A minibinder against an antibiotic biosynthesis monooxygenase

The surface this binder covers is built from the target's helices, the edge of its β-sheet and the loop that joins them. It is largely nonpolar, with scattered charges. The target is an antibiotic biosynthesis monooxygenase from Pseudomonadota, and the binder is a 64-residue helical protein. Every structure here is a prediction, and every verdict on binding is drawn from those predictions without any measurement.

Target sequence: MTIGVVAKLKIKAGHEKEFETVFGELQAAVRANEPGTKQYDLFRSKTDPQTYVVMEQYADAAALDAHRKMPHMAATGPKLMPLLDGAPVIEASDKIS

Starting binder: MSKEEKYLLVKKAAEEALKEAKKLGLTSKEALYEYGEKAYREFRKEYGEDAANWFMYIFLDLMV

This is the structural model for those sequences.
């Protein structure tokens, strides 16, 4: 069962471009190394320029678990951690259609 | 503490917090979120806002 994940993140003012650059590196690594990750895309809020949405799809629960364990996740986390402006919101859903 | 060391500390703390919440019988999304929020506030006091925000990210991700 394909799993969809939506993560809403607020980024510290003035750090938006840094966040986008670091995310782009992560996204490239995900796309190159995770055949089970079907979507890993970054969107920016049309009403709040500090707010981003990550839209993710995983082939199954095993693919999601594999994603969490990839070396590029551990390599990127320290770079993203200081950029967050508040706690994120995350929702996971089963793909119905 | 280096960024890498802080990241690993945060990851371990979030994993342990979720395990503890489940051992307490918390199963609904609301109960787990409330537990995570309390842990977030205590983590922020100890390790600062950046670490706490990432703690919450990992905790919420693991809830799924």
């Amino acid at each position: 069962m394909t799993i969809g994940v939506v993560a809403k993140l607020k980024i510290k003012a003035g750090h938006e471009k840094e966040f986008e650059t670091v995310f782009g590196e992560l996204q490239a690594a995900v796309r190159a190394n995770e055949p089970g990750t079907k979507q890993y895309d970054l969107f920016r809020s049309k009403t709040d320029p500090q707010t981003y949405v990550v839209m993710e799809q995983y082939a199954d629960a095993a693919a999601l678990d594999a994603h969490r364990k990839m070396p590029h996740m551990a390599a990127t986390g320290p770079k993203l951690m200081p950029l967050l402006d508040g706690a994120p919101v995350i929702e996971a859903s089963d793909k119905i259609s | 503490m280096s960024k890498e060391e802080k990241y690993l500390l945060v990851k371990k703390a979030a994993e342990e917090a979720l395990k503890e919440a489940k051992k307490l019988g918390l199963t609904s999304k609301e109960a787990l979120y409330e537990y995570g929020e309390k842990a977030y506030r205590e983590f922020r006091k100890e390790y600062g806002e950046d670490a706490a925000n990432w703690f919450m990210y990992i905790f919420l991700d693991l809830m799924v």

At the start, the binder's third helix makes most of the contacts, reaching from target K12 and P82 across to I90 and R68, while its first helix leans on G77, P78 and M81. Each mutant is made from the best design so far and compared with it. All substitutions are in the binder.

We begin with Y7H and E49Q. Y7, on the first helix, rests on target G77 and P78, while E49, on the third, has no lasting partner. The pair is predicted to be harmless, with no gain either. Histidine covers the same residues and glutamine stays free, so a smaller ring seems adequate at position 7.

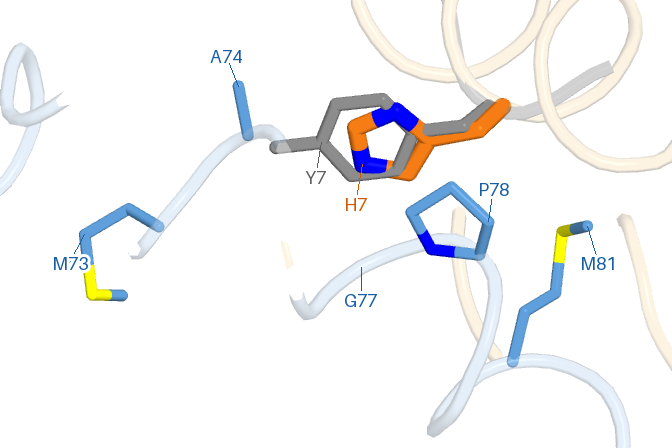
Close-up of Y7H with target M73, A74, G77, P78 and M81, showing the old side chain in gray, the new one in orange and target residues in blue. Only one of the repeated predictions is pictured each time, with dashes for its possible hydrogen bonds; the description keeps to bonds found in a majority of the models.

E4D and L62N change residues that only graze the target, at P78 and R68 respectively. Predicted binding stays about level. D4 remains marginal, and N62 forms a hydrogen bond to R68, which may be worth little where water competes for it.

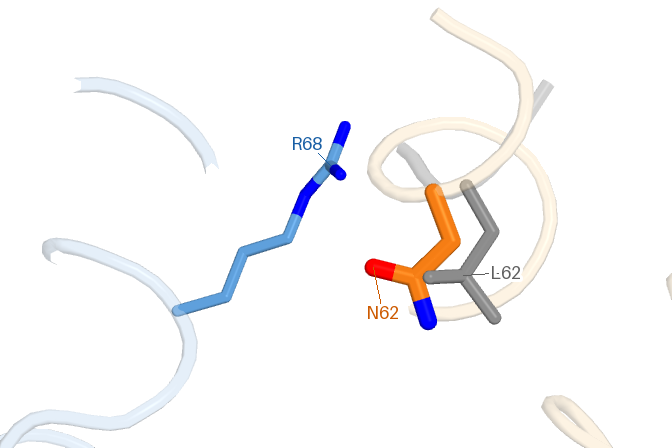
L62N beside target R68.

K29I alters a second-helix lysine that brushes target E91 and A92, and V64L alters the binder's last residue, which sits on A92. This mutant is expected neither to help nor to hurt. I29 loses touch, while the leucine spreads over I90, E91 and A92 without evident benefit.

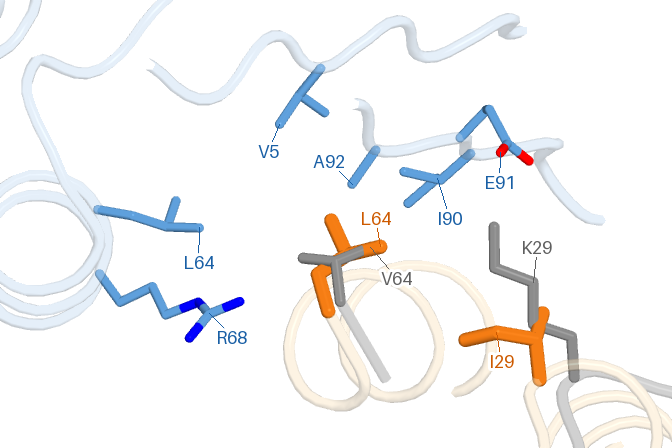
V64L and K29I, with target V5, L64, R68, I90, E91 and A92.

Next come K3P and D50A. K3 skims target P78 and M81; D50, on the third helix, forms a salt bridge with K12 and lies against P82. The complex is predicted to be about as stable as before. P3 and A50 make only glancing contacts, and binder Y57 picks up target L9. The salt bridge looks dispensable, unless that gain masks its loss.

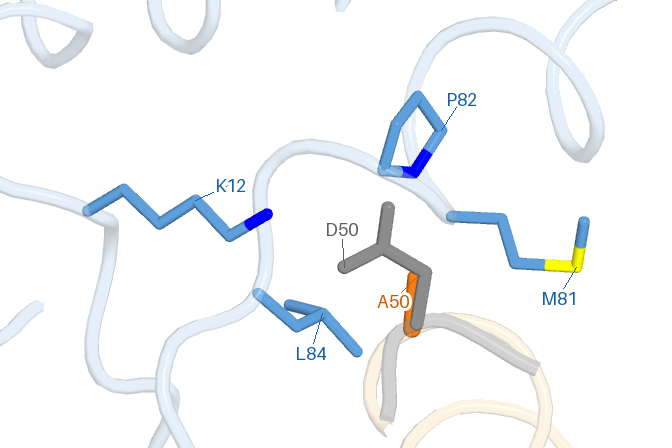
D50A with target K12, M81, P82 and L84.

V10Y changes a first-helix valine just within reach of target M81, and E49T changes the unpartnered glutamate. Together they are predicted to impair binding. The mutant cannot be placed reliably on the target, so there are no contacts to interpret. Tyrosine might crowd the helices, or threonine might weaken one.

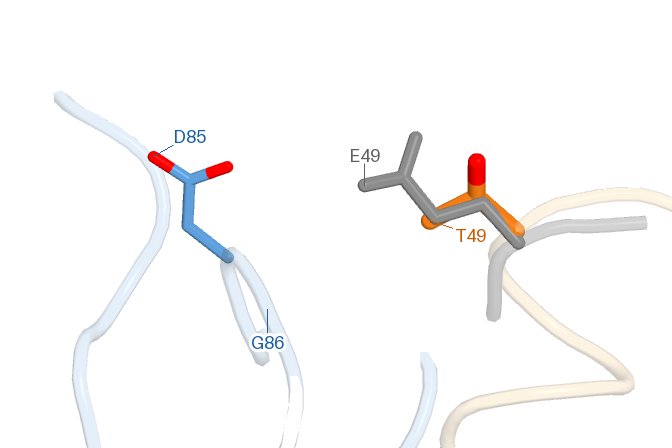
E49T near target D85 and G86.

D50M again replaces the partner of target K12 and P82, this time with V64F at the terminus over A92. Little change in binding is predicted. M50 lies against M81 and P82, F64 against E91 and A92, and binder M56 reaches P88. Nonpolar contact may simply make up for the missing salt bridge.

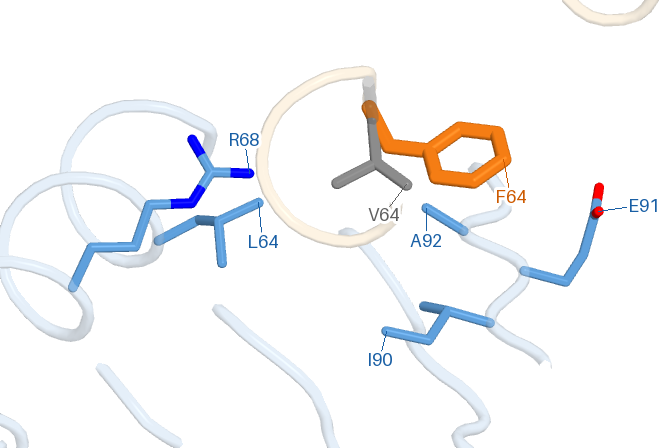
V64F with target L64, R68, I90, E91 and A92.

L60M is a lone substitution of a third-helix leucine resting on target I90. It is predicted to be harmless but no improvement. Methionine keeps I90 and adds V89, suggesting that either flexible aliphatic chain suits this strand.

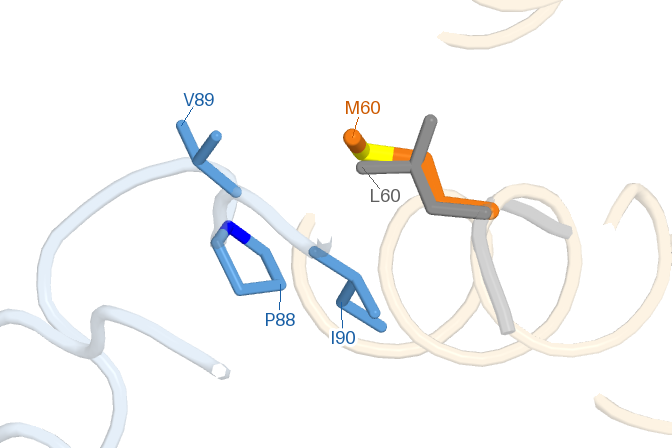
L60M with target P88, V89 and I90.

E49M and L62I replace the free glutamate and the leucine at the fringe of target R68. Expected binding hardly moves, and the starting sequence remains the best design so far. M49 finds no partner and I62 still only grazes R68, so the added nonpolar surface probably goes unused.

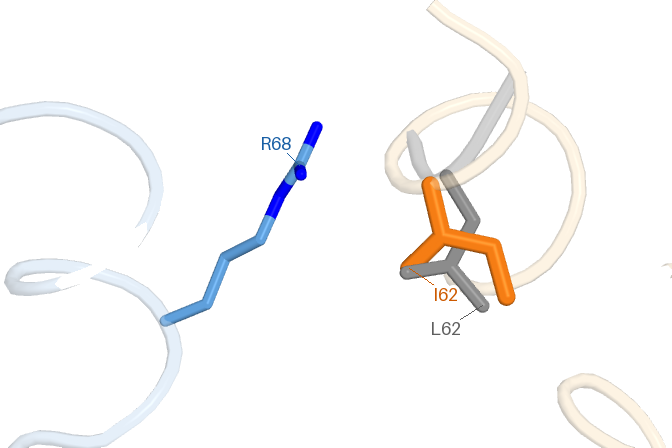
L62I beside target R68.

A51R and D61R both put arginine on the third helix. A51 lightly touches target M81, while D61 holds R68 through a salt bridge and a backbone hydrogen bond. The mutant is predicted to improve binding greatly and becomes the best design so far. R51 remains peripheral, but R61 forms a salt bridge with target E56, hydrogen-bonds to Y58 and lies along I90. Binder Y57 gains L9 and L60 gains P88, while K6 leaves M81. Arginine's length and charge seem well matched to the polar groups on the sheet, making R61 the likelier cause, though neither substitution is tested alone.

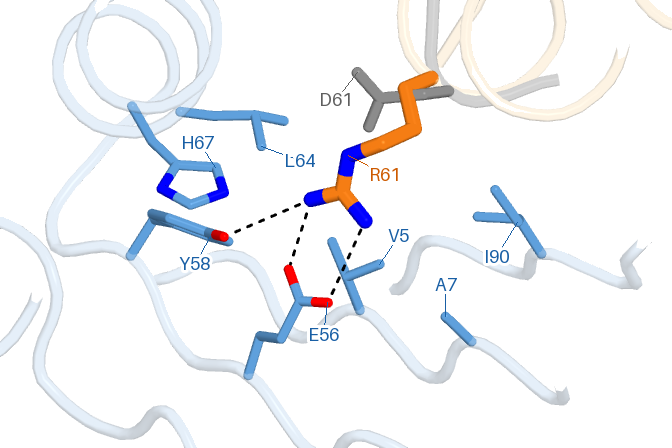
D61R with target V5, A7, E56, Y58, L64, H67 and I90.

With both arginines in place, the next mutant carries K3Y and N53H. K3 skims target P78; N53, on the third helix, hydrogen-bonds to the backbone of L84 and A87. These substitutions are expected to hurt. Y3 meets P82, H53 bonds to L84 and G86 instead, and binder M56 loses A87. Asparagine's small amide may fit this loop better than a ring does, but the tyrosine could also be responsible.

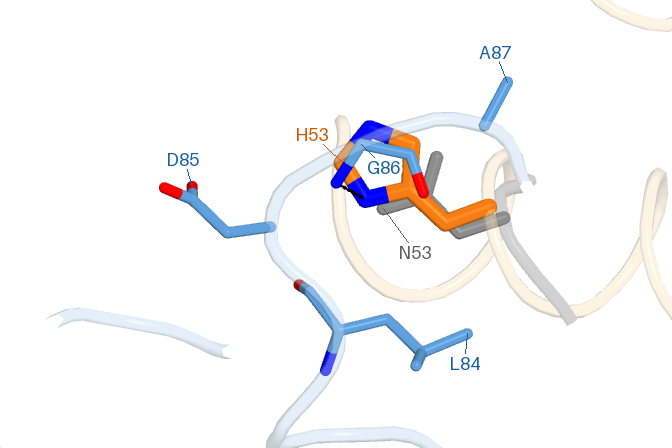
N53H with target L84, D85, G86 and A87.

L60F puts an aromatic ring where leucine now spans target P88 and I90. It is predicted to destabilize the complex. F60 keeps only I90, and further along the helix D50 loses P82, N53 its bond to L84, and M56 its contact with A87. Since methionine was tolerated earlier, the rigid ring probably props the helix away from the loop.

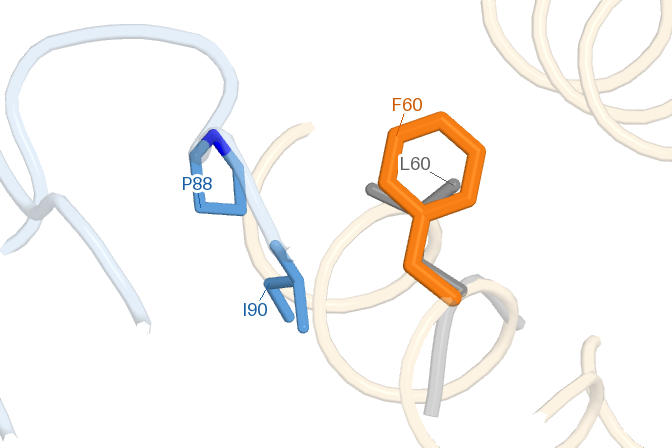
L60F with target P88 and I90.

W54Y changes the third-helix tryptophan that lies among target G77, L80, M81 and L84. This substitution is predicted to be helpful, giving a new best design so far. Tyrosine keeps G77, L80 and M81 but gives up L84, and binder E49 is no longer close to the like-charged target D85. The smaller ring may let the helix settle more comfortably and ease that repulsion.

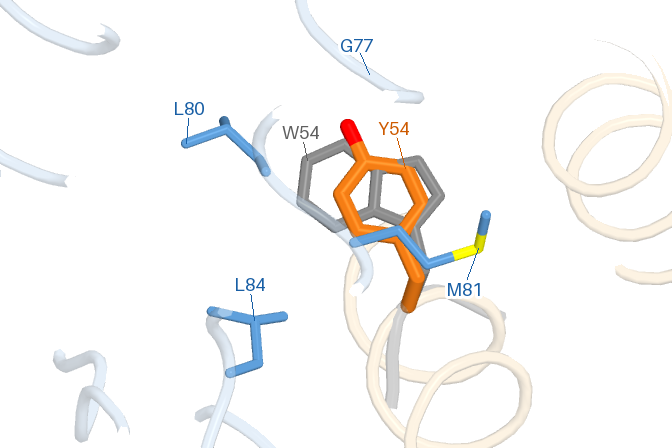
W54Y with target G77, L80, M81 and L84.

On that background come K3D, at the lysine grazing target P78 and M81, and V64I, at the valine on A92. The pair is predicted to stabilize the complex and is carried forward. D3 stays marginal, whereas I64 reaches V5 as well as A92, and binder M56 gains P88. Isoleucine's shape may suit the sheet, which leucine and phenylalanine contacted without reaching V5. Aspartate could also steady the start of the first helix, so the credit cannot be assigned.

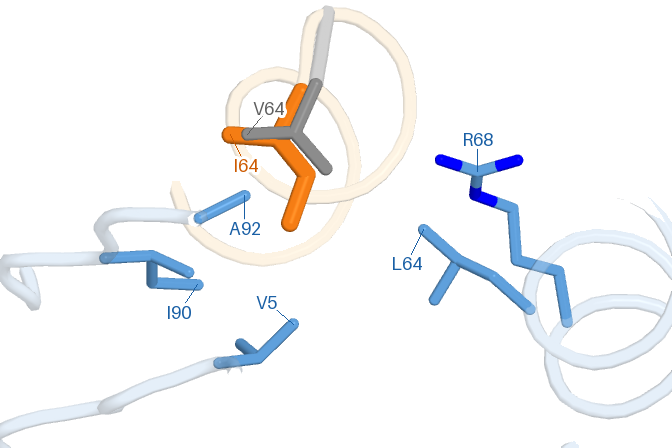
V64I with target V5, L64, R68, I90 and A92.

L8F changes a first-helix leucine with no persistent target contact. It is predicted to leave binding much as it is. Phenylalanine makes no contact either, presumably because the position lies outside the interface.

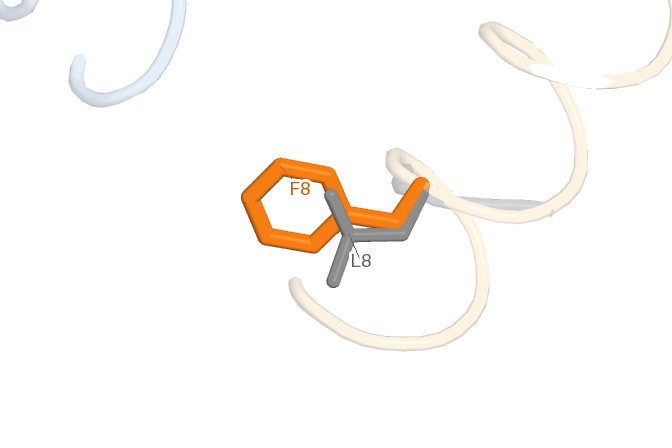
L8F, with no target residue near enough to be drawn.

Y54W restores tryptophan at the tyrosine over target G77, L80 and M81, and Y57F removes the hydroxyl from the third-helix ring lying on L9, P88 and I90. The combination is predicted to be harmful. F57 keeps its neighbors, but W54 holds only M81. Although binder E4 gains P78, D50 loses P82, N53 its bond to L84, and M56 its hold on A87. This fits the earlier preference for tyrosine at 54, without clearing F57.

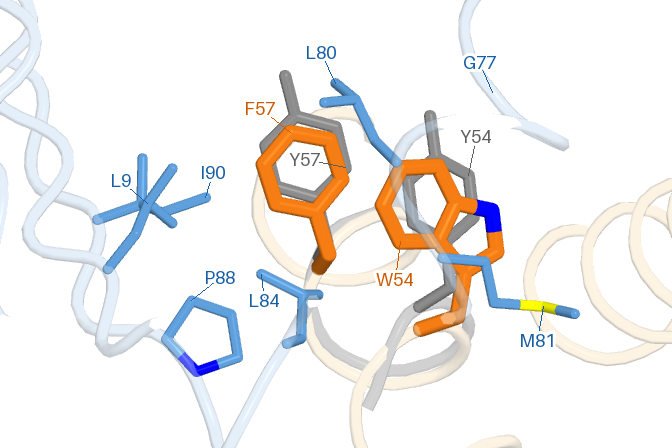
Y57F and Y54W with target L9, G77, L80, M81, L84, P88 and I90.

Y57F, at the ring over target L9, P88 and I90, is also paired with I58F, whose isoleucine has no stable target contact. This mutant is predicted to impair binding. F57 loses L9 and F58 gains nothing. Both mutants lacking the hydroxyl fare worse, which hints that it matters, though the contacts do not show why and F58 might disturb the binder's own packing.

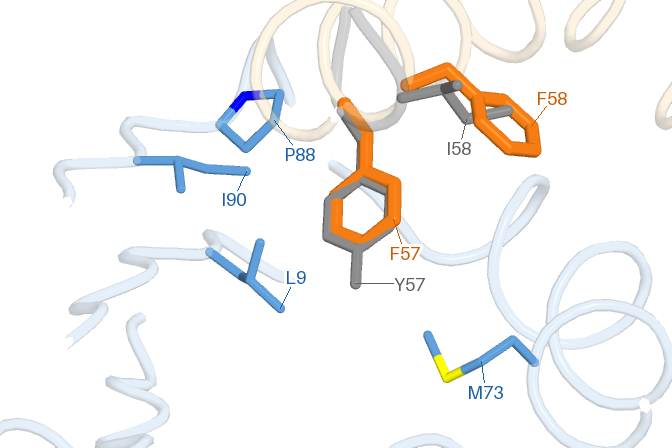
Y57F and I58F with target L9, M73, P88 and I90.

The best design overall carries K3D, A51R, W54Y, D61R and V64I. Its interface is modelled with confidence, and it is predicted to bind far better than the start.

Final binder: MSDEEKYLLVKKAAEEALKEAKKLGLTSKEALYEYGEKAYREFRKEYGEDRANYFMYIFLRLMI

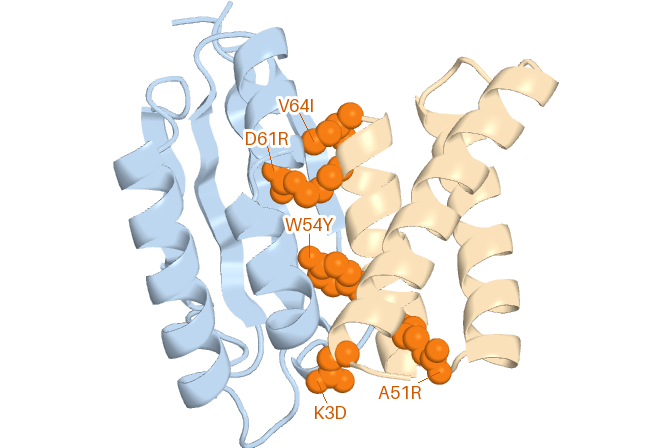
The whole final complex, with the target pale blue, the binder pale orange and side chains that differ from the start as orange spheres.

For this target, the predictions favor a helix seated closely along the loop and sheet edge. They favor arginine at binder position 61, reaching target E56 and Y58 while retaining a backbone hydrogen bond with R68, and tyrosine at 54 against G77, L80 and M81. They support keeping asparagine at 53 for the loop backbone, methionine at 56 over A87 and P88, and tyrosine at 57 over L9, P88 and I90. Position 60 suits leucine or methionine, and 64 probably isoleucine, against V5 and A92. Positions 7, 50 and 62 appear more forgiving. The clearest things to avoid are tryptophan at 54 and phenylalanine at 60, with weaker evidence against histidine at 53 and phenylalanine at 57: extra bulk is predicted to cost binding where it loosens the helix's hold on the target's loop.